Reading a basic, strand-rich face: designing a two-helix minibinder against the CP4-57 integrase

The chemical problem here is a surface that is both positively charged and greasy. The target is the prophage CP4-57 integrase from Erwiniaceae, possibly one domain of it, and the face in question is mostly β-strand. Arginines and lysines crowd it, with a small apolar strip running between them. A binder has to answer the charges without leaving the apolar strip uncovered, and it has only two helices and a short loop to do it with.

Structures and outcomes here are computed, not measured: the effect of each edit is inferred from how a structure prediction model rates the interface. Whether any of these designs really binds is unknown.

Target sequence: MARQTKPLNNTEVKNAKVAGRALVLYDGDALELQVTPGGSKLWRFRYYKPFTRKRAMISFGSYPSVSLSEPRQNRESARALLSKDVNPQEH
Starting binder, 63 residues: HMSRAQLERRADYYERRMPRLMREIDEAQAMGRLGEAAADRAIDAYWDTEELRDETFRLIDAQ

Co-folded model of the target and the binder:
């Protein structure tokens, strides 16, 4: 069942914290922020590999070194490659 | 079938597993081509675990 989500804002990303459990915040269009119990914040993008259709995930870097705007641009670049049947992980 | 307490313990198991799988994906991908098969397996396990956690939360919320 799909839940209604809204894009993240900078405050939500900055203040994301866990109480001893992993937390995943979704920006939409398969971009997410994975927050570990240790407080690491990793930008990841989920997709299906062209042709094989295997489930895949690539890293767009860590917050705060990588802000919210950069992974959003990387997501759009990855989506463009996928529309051409190119695996973003190999590009 | 399952009590709220049983569902909460199951959700806790999945939530503890997710950060382990996050690390496994990162470590496998850091190996490049040599880690590709391990990364594929860890990514599949992560997606499956996330789905199971989310379903468990839906059952808890339905209590």
């Amino acid at each position: 069942m799909a839940r209604q989500t809204k894009p993240l804002n900078n405050t939500e990303v900055k203040n994301a914290k866990v109480a001893g459990r992993a937390l995943v915040l979704y920006d939409g269009d398969a971009l997410e922020l994975q927050v570990t119990p240790g407080g690491s914040k990793l930008w990841r993008f989920r997709y299906y590999k062209p042709f094989t259709r295997k489930r895949a995930m690539i890293s767009f870097g860590s917050y705060p070194s990588v802000s919210l705007s950069e992974p959003r641009q990387n997501r759009e670049s990855a989506r463009a490659l996928l529309s051409k049947d190119v695996n973003p992980q190999e590009h | 079938h399952m009590s709220r307490a049983q569902l909460e313990r199951r959700a806790d198991y999945y939530e503890r597993r997710m950060p382990r799988l996050m690390r496994e994906i990162d470590e496998a991908q850091a190996m490049g081509r040599l880690g590709e098969a391990a990364a594929d397996r860890a990514i599949d396990a992560y997606w499956d675990t996330e789905e199971l956690r989310d379903e468990t939360f839906r059952l808890i919320d339905a209590q």

On the target, the charged residues that matter are R21, R44, R46, K49, K54 and R55, and the apolar strip includes A56, M57 and I58. In the starting model, binder helix 1 sets E15 against R21 and M22 against Q34. Helix 2 brings D40 to K49 and K54, I43 to R55, A56 and M57, D44 and D48 to R55, W47 to R46, Y48 and R55, and E50 to R46. Each design below is compared with the reference, meaning the best design so far.

The first design carries D40F/I43F, and it comes out far behind in the prediction. Both residues sit on helix 2. In the reference, D40 forms salt bridges with K49 and K54, while I43 packs against R55, A56 and M57. With two phenylalanines the model can't place the binder with confidence, so there are no new contacts to read. A large apolar ring probably sits poorly between two lysines, though the pair doesn't show which edit does the harm. The reference stays as it was.

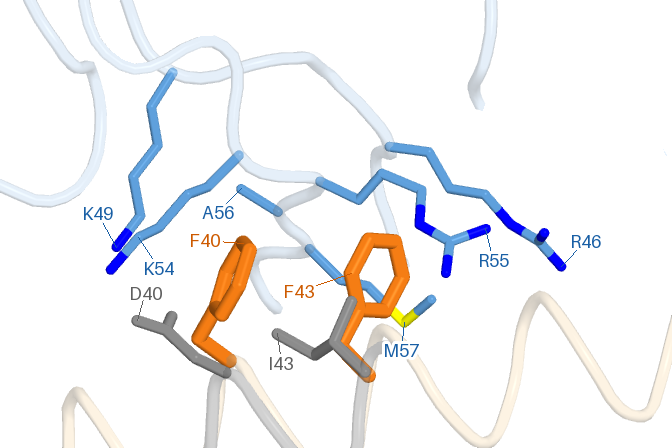
Close-up of D40F and I43F laid onto the earlier design's pose, with old side chains gray, new ones orange, and target residues R46, K49, K54, R55, A56 and M57 blue. These views use one predicted model apiece and draw its polar contacts as dashes; a bond that most other predictions lack is treated as absent in the text.

I25F/F57Y comes next, one edit on each helix, and the modelled interaction gets stronger. I25 only grazes R44 and M57, whereas F25 packs on M57. F57 has no steady target contact, whereas Y57 packs on R21. Around them, M22 now reaches R44 and M57, and D61 gains a salt bridge with R21, while E15 lets go of R21 and P19 of P37. Tyrosine, aromatic but with a polar hydroxyl, plausibly suits a spot beside an arginine. The gain belongs to the pair, and both edits enter the reference.

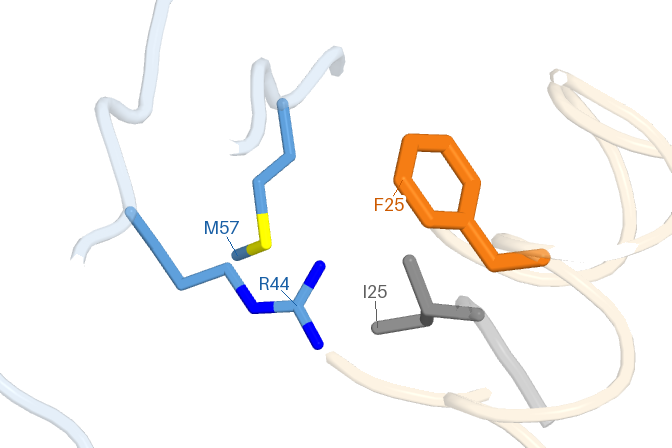
Close-up of I25F, with target residues R44 and M57.

E51Q/R53V, both on helix 2, comes out level with the reference. E51 lies only at the edge of R55 and R53 at the edge of A22, and neither replacement holds a steady contact. E15 recovers its packing and salt bridge with R21 and D44 packs on R55, but E15's side chain gives up a hydrogen bond to the backbone of A22, and D61 loses R21. The likely reading is that contacts this marginal leave little to lose. The edits aren't carried forward.

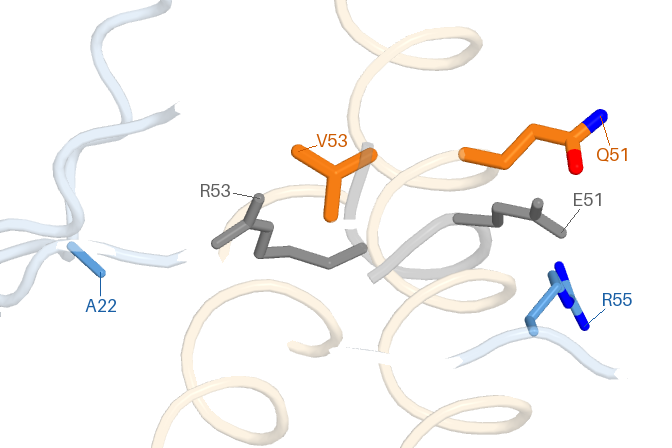
Close-up of E51Q and R53V, with target residues A22 and R55.

D40W/W47E/Y57L is strongly disfavored by the calculation. In the reference, D40 pairs with K49, W47 spreads over R46, Y48 and R55, and Y57 packs on R21. The model gives no trustworthy placement for the new version. Glutamate at 47 has the right charge for two arginines but none of tryptophan's broad aromatic surface, which may be what this spot needs. Three edits at once leave that unproven, and the reference is unchanged.

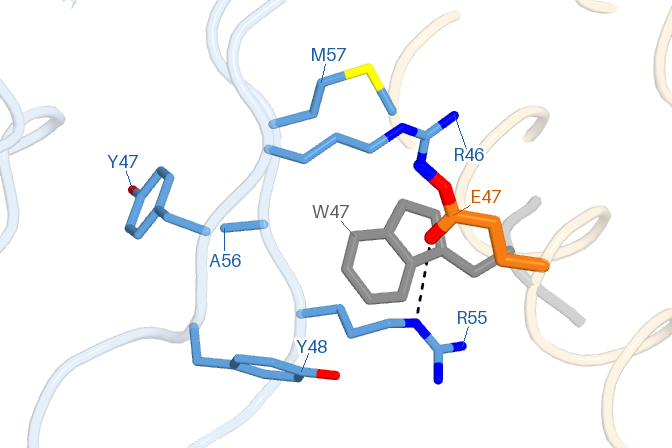
Close-up of W47E, with target residues R46, Y47, Y48, R55, A56 and M57.

In W47N/Y57F, the same tryptophan becomes a small polar residue and the tyrosine loses its hydroxyl. The modelled interaction gets much weaker, and again the binder has no dependable pose. W47 had been covering R46, Y48 and R55, and Y57 had been packing on R21. Since the starting design already had F57 and was still placed, the loss of the large ring at 47 is the likelier culprit, though the pair doesn't isolate it. The reference stands.

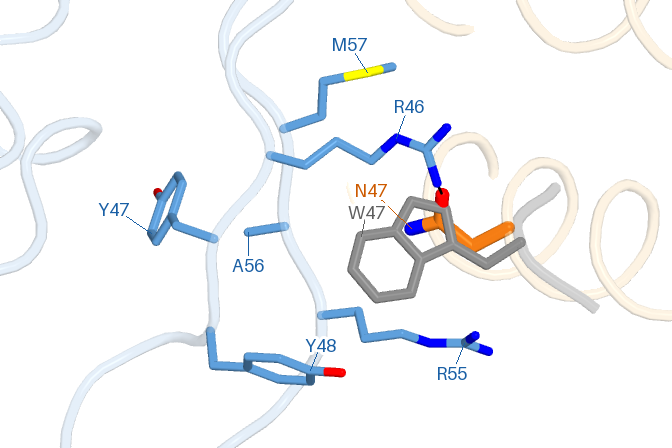
Close-up of W47N, with target residues R46, Y47, Y48, R55, A56 and M57.

D26E/E50K puts one edit on each helix and falls far behind in the prediction. D26 has a salt bridge with R44, and E50 has one with R46. D26E keeps its negative charge, but E50K turns a negative charge positive opposite an arginine, so repulsion is a reasonable suspicion. With the pose no longer reliable, the contacts can't confirm it. Neither edit is kept.

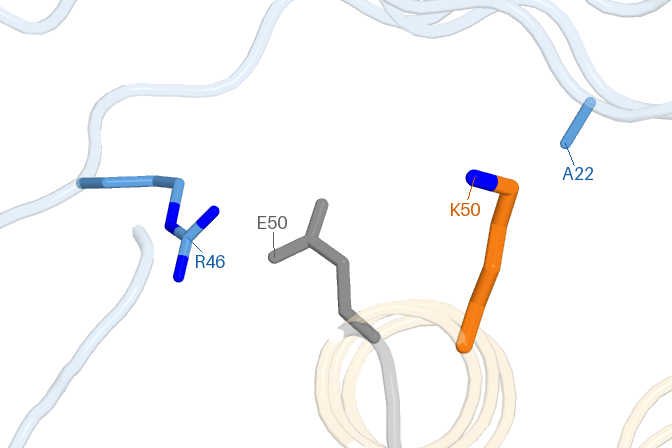
Close-up of E50K, with target residues A22 and R46.

F25I/D26Q/A42L returns position 25 to isoleucine and changes two other residues, and it is favored by the calculation. I25 touches M57 only lightly, and Q26 trades the salt bridge with R44 for a loose approach to the target's L42 and S59. The binder's own residue 42 meets no target residue before or after. The whole pose shifts: the Q29 side chain now bonds to the backbone of S59 instead of M57 and packs on S59, and L34 packs on I58. In exchange, M22 loses R44 and E36 loses K49. An uncharged amide may suit the neighborhood of a serine, but the contacts don't say which edit drives the shift. All three join the reference.

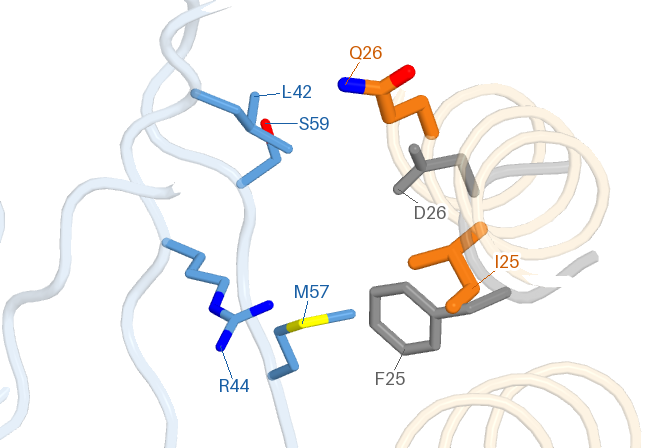
Close-up of D26Q and F25I, with target residues L42, R44, M57 and S59.

P19A/Y46F, one edit per helix, comes out ahead in the prediction. Position 19 has no steady target contact with either residue. Y46 makes hydrogen bonds to Q34 and R44 and packs on M57; F46 keeps only the M57 packing. Elsewhere E15 packs on P37, R53 packs on A22, and the Y57 side chain bonds to the backbone of A22. Losing two hydrogen bonds without a penalty suggests that the apolar ring against M57 is what counts at 46, though P19A may contribute. Both edits are carried forward.

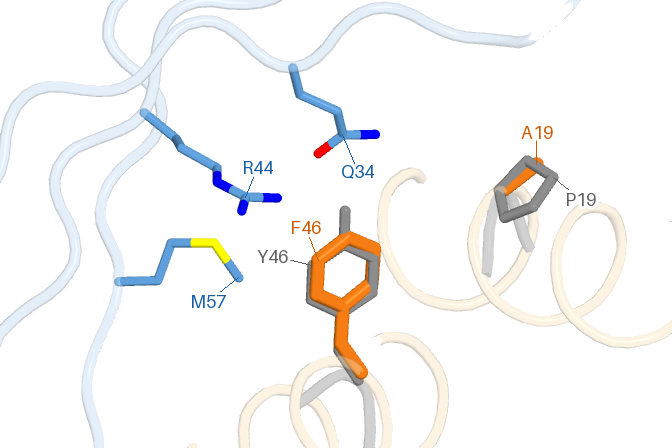
Close-up of Y46F and P19A, with target residues Q34, R44 and M57.

With I25F/D44N, the prediction barely moves. F25 packs on M57, I58 and S59, where I25 only brushed M57. D44 holds R55 through a salt bridge, packing and a backbone hydrogen bond; N44 keeps the backbone bond and adds a side-chain one, but loses the charge pairing. G35's backbone also loses its bond to Q89. Asparagine's ability to hydrogen-bond an arginine may soften the loss of charge. The reference remains in place.

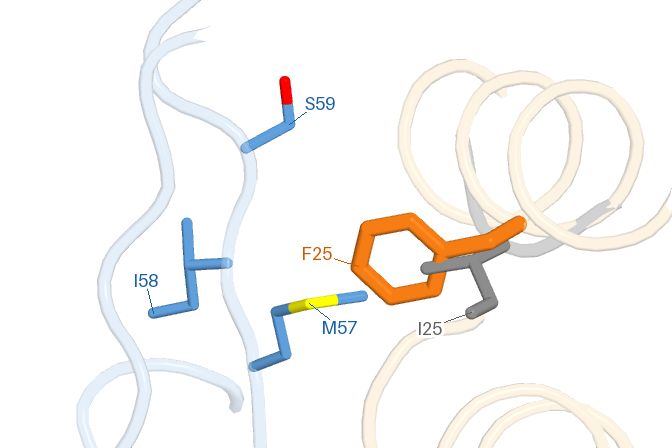
Close-up of I25F, with target residues M57, I58 and S59.

E15D/M22A/D40L is strongly disfavored by the calculation. D15 still packs on P37, and adds packing on the target's A22 and a side-chain bond to its backbone. The binder's M22, which packs on L42 and M57, becomes an alanine that just reaches Q34 and L42. L40 only skims K49, where D40 had salt bridges with K49 and K54. A19, Q26 and F46 pick up T36, S59 and Q34, but L34 loses I58, G35 loses Q89 and E50 loses R44. Alanine is probably too short to cover the apolar patch, though the D40L edit is also a suspect. None of the three is adopted.

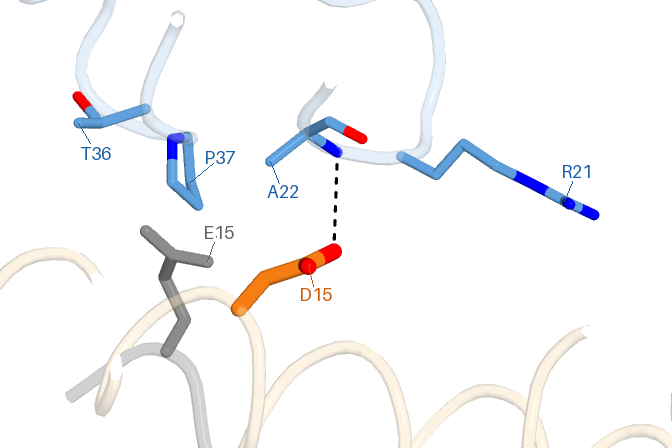
Close-up of E15D, with target residues R21, A22, T36 and P37.

D44E/W47R/D48E changes three helix 2 residues that all face R55, and the modelled interaction gets much weaker. D44 and D48 each have a salt bridge with R55, and W47 packs on R46, Y48 and R55. No confident placement survives. The two glutamates preserve the charge, while R47 sets a positive residue beside two arginines, which makes it the natural suspect, if not a proven one. The reference doesn't change.

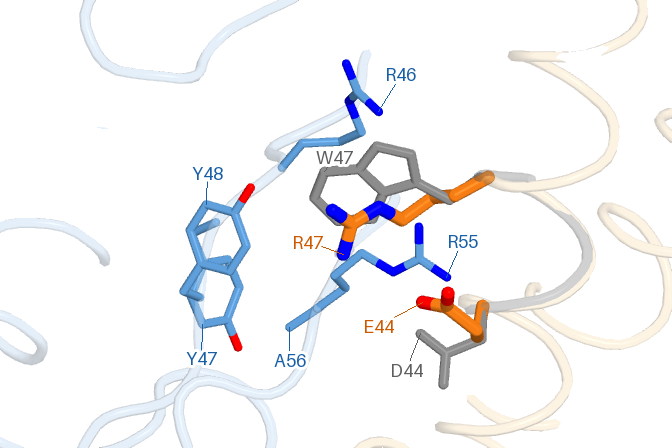
Close-up of W47R and D44E laid onto the earlier design's pose, with target residues R46, Y47, Y48, R55 and A56.

D40S/I60K comes out about even with the reference. S40 loses the salt bridges with K49 and K54 and sits loosely near both, and near R55. K60 brings a like charge close to R21, and G35 loses its bond to Q89. A small polar residue seems tolerable among the lysines even without a charge. The edits are left out.

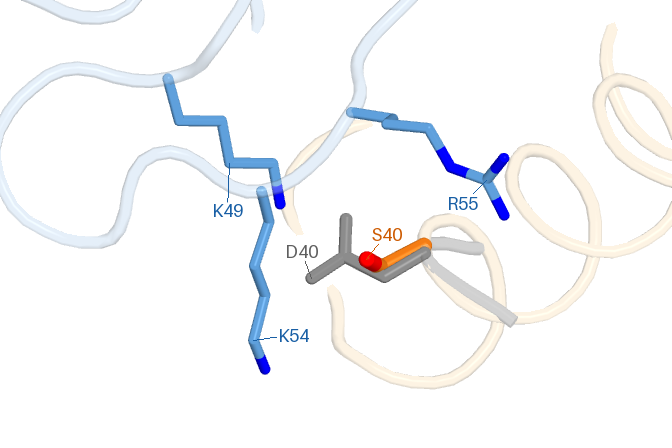
Close-up of D40S, with target residues K49, K54 and R55.

L34F/D48W, one edit in the loop and one on helix 2, falls behind in the prediction. F34 packs on I58 and Q89 just as L34 did. W48 only grazes R55, where D48 had a salt bridge, and I43 loses M57 while G35 loses Q89. Removing a negative charge beside an arginine is the simplest explanation, though F34 isn't cleared. The reference holds.

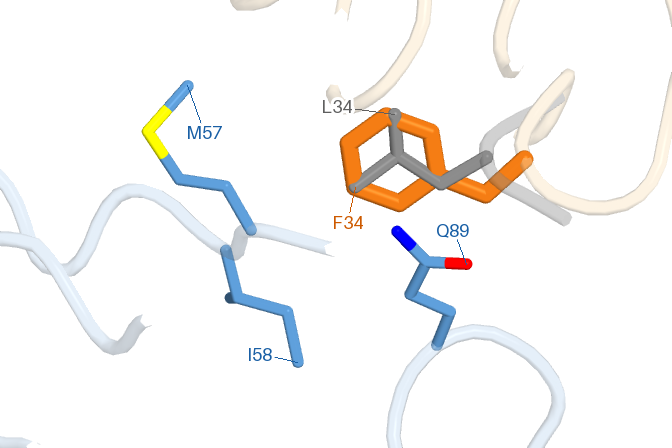
Close-up of L34F, with target residues M57, I58 and Q89.

Q26D/Y57F restores two residues seen in earlier designs, and it comes out far behind. D26 swaps a hydrogen bond to S59 for a salt bridge with R44. F57 still packs on R21 but loses A22, both the packing and the bond to its backbone. M22 gains R44, while E15 loses P37, E50 loses R44 and R53 loses A22. Phenylalanine has no hydroxyl with which to make that bond, which may be part of the cost; D26 may be the rest. Neither edit is taken up.

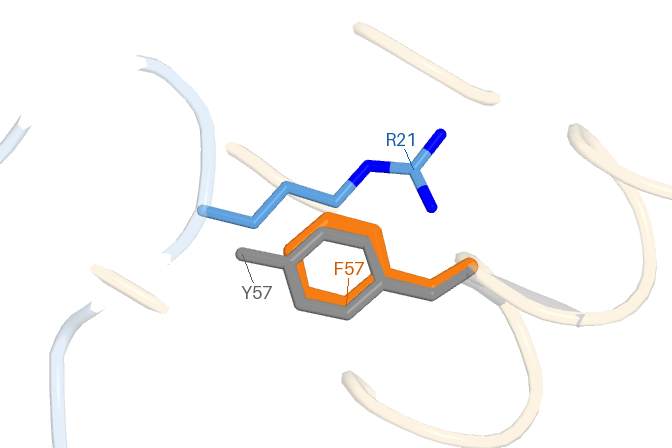
Close-up of Y57F, the old binder laid onto the new pose, with target residue R21.

E15G/E50Q is strongly disfavored by the calculation. G15 loses the packing on P37. Q50 has hydrogen bonds to Y26 and R44 in place of E50's salt bridges with R44 and R46. F46 gains Q34, but G35 loses Q89 and Y57 loses A22 entirely. A neutral amide can't replace a full negative charge between two arginines, a likely factor alongside the lost side chain at 15. The reference is kept.

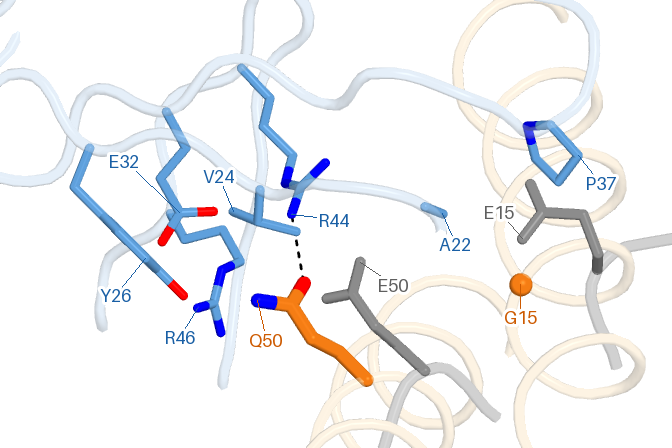
Close-up of E50Q and E15G, with target residues A22, V24, Y26, E32, P37, R44 and R46.

For L34A/R53K/D61I, the modelled interaction gets much weaker. All three contacts vanish: L34 on I58 and Q89, R53 on A22, and D61's salt bridge with R21. The pose shifts, so that D12 and E15 now pair with R21, while E15 leaves P37 and both Q26 and Q29 lose S59 hydrogen bonds. Alanine is probably too small to hold the loop against I58, but the three edits can't be separated. The reference is unaltered.

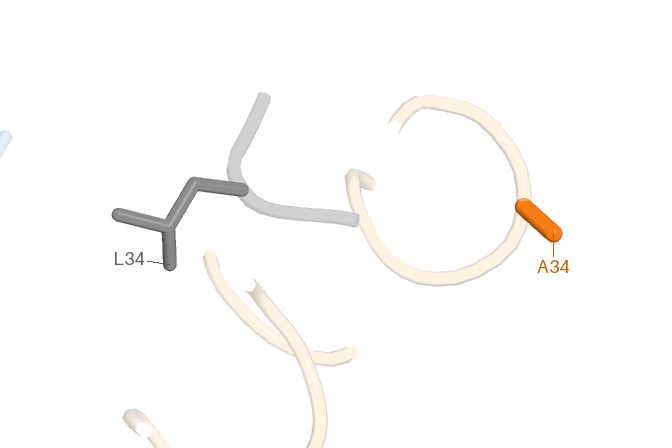
Close-up of L34A, the old binder laid onto the new pose, with no target residue close enough to be drawn.

R53F/Y57L changes two neighbors on helix 2, and it is disfavored by the calculation. F53 moves from A22 to R21. L57 keeps R21 but loses A22 and the bond to its backbone. E8 and D12 gain salt bridges with R21, yet D61 loses its own, E15 loses P37 and Q26 loses S59. Leucine, like phenylalanine, can't supply the hydroxyl, which may explain part of the drop. The edits are dropped.

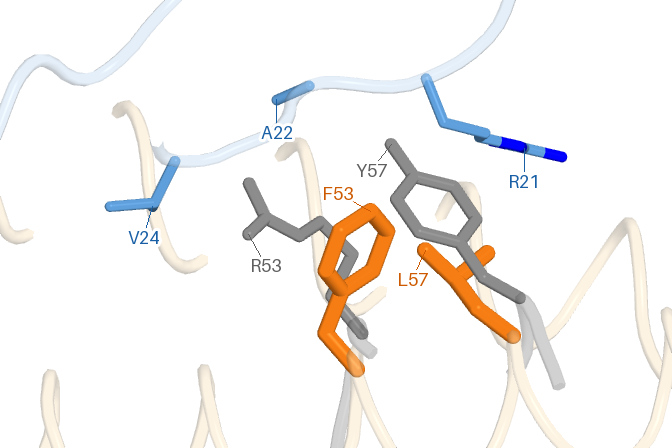
Close-up of Y57L and R53F, with target residues R21, A22 and V24.

G35S/D61M comes out far behind in the prediction. G35's backbone bonds to K49 and Q89, and S35 has no steady contact. M61 merely skims R21, where D61 had a salt bridge. Q29 bonds to the backbone of M57 again but no longer packs on S59, L34 leaves I58 and Q89, and E36 pairs with K49 while crowding the like-charged E90. Even a small side chain at 35 may disturb a tight loop contact, though losing the charge at 61 could matter as much. The reference keeps G35 and D61.

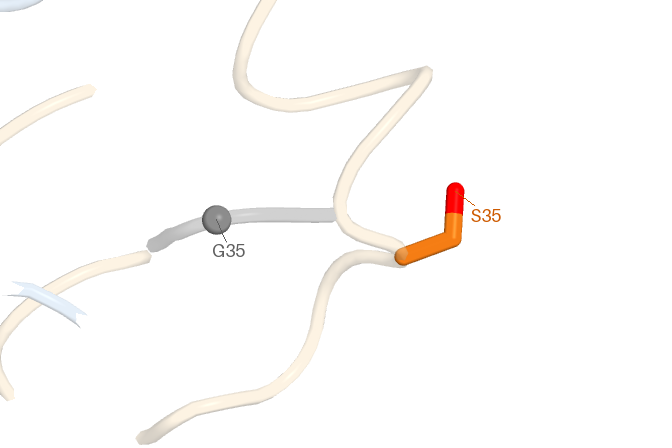
Close-up of G35S, the old binder laid onto the new pose, with no target residue close enough to be drawn.

The overall best is therefore the design that took up P19A/Y46F. It differs from the start by P19A, D26Q, A42L, Y46F and F57Y, and the calculation favors it over the start by a large margin.

Best binder: HMSRAQLERRADYYERRMARLMREIQEAQAMGRLGEAAADRLIDAFWDTEELRDETYRLIDAQ

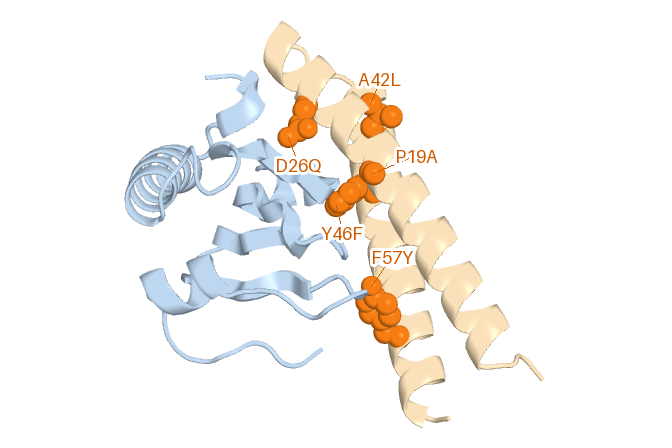
The whole final complex, target pale blue and binder pale orange, with the side chains that differ from the start as orange spheres.

What do the predictions favor against this target? Above all, a broad aromatic at 47: glutamate, asparagine and arginine there all appear in designs that fall far behind, though always beside other edits. They also favor negative charge on helix 2 facing the arginines, with E50 at R44 and R46, D44 and D48 at R55, and D61 at R21. Of these, D44 looks the most forgiving, since asparagine comes out level. Position 40 accepts aspartate or serine, while every design with a large apolar residue there does badly. Apolar side chains suit the strip around M57: M22, I43 and F46, with L34 on I58. Position 25 takes isoleucine or phenylalanine. Y57 does best as tyrosine, packing on R21 and bonding to the backbone of A22, and G35 is best left as glycine. The things to avoid are positive charge facing the arginines, loss of the large ring at 47, and shortened side chains over the apolar strip. Most edits were tested in company, so these are leanings to test one at a time, not settled rules.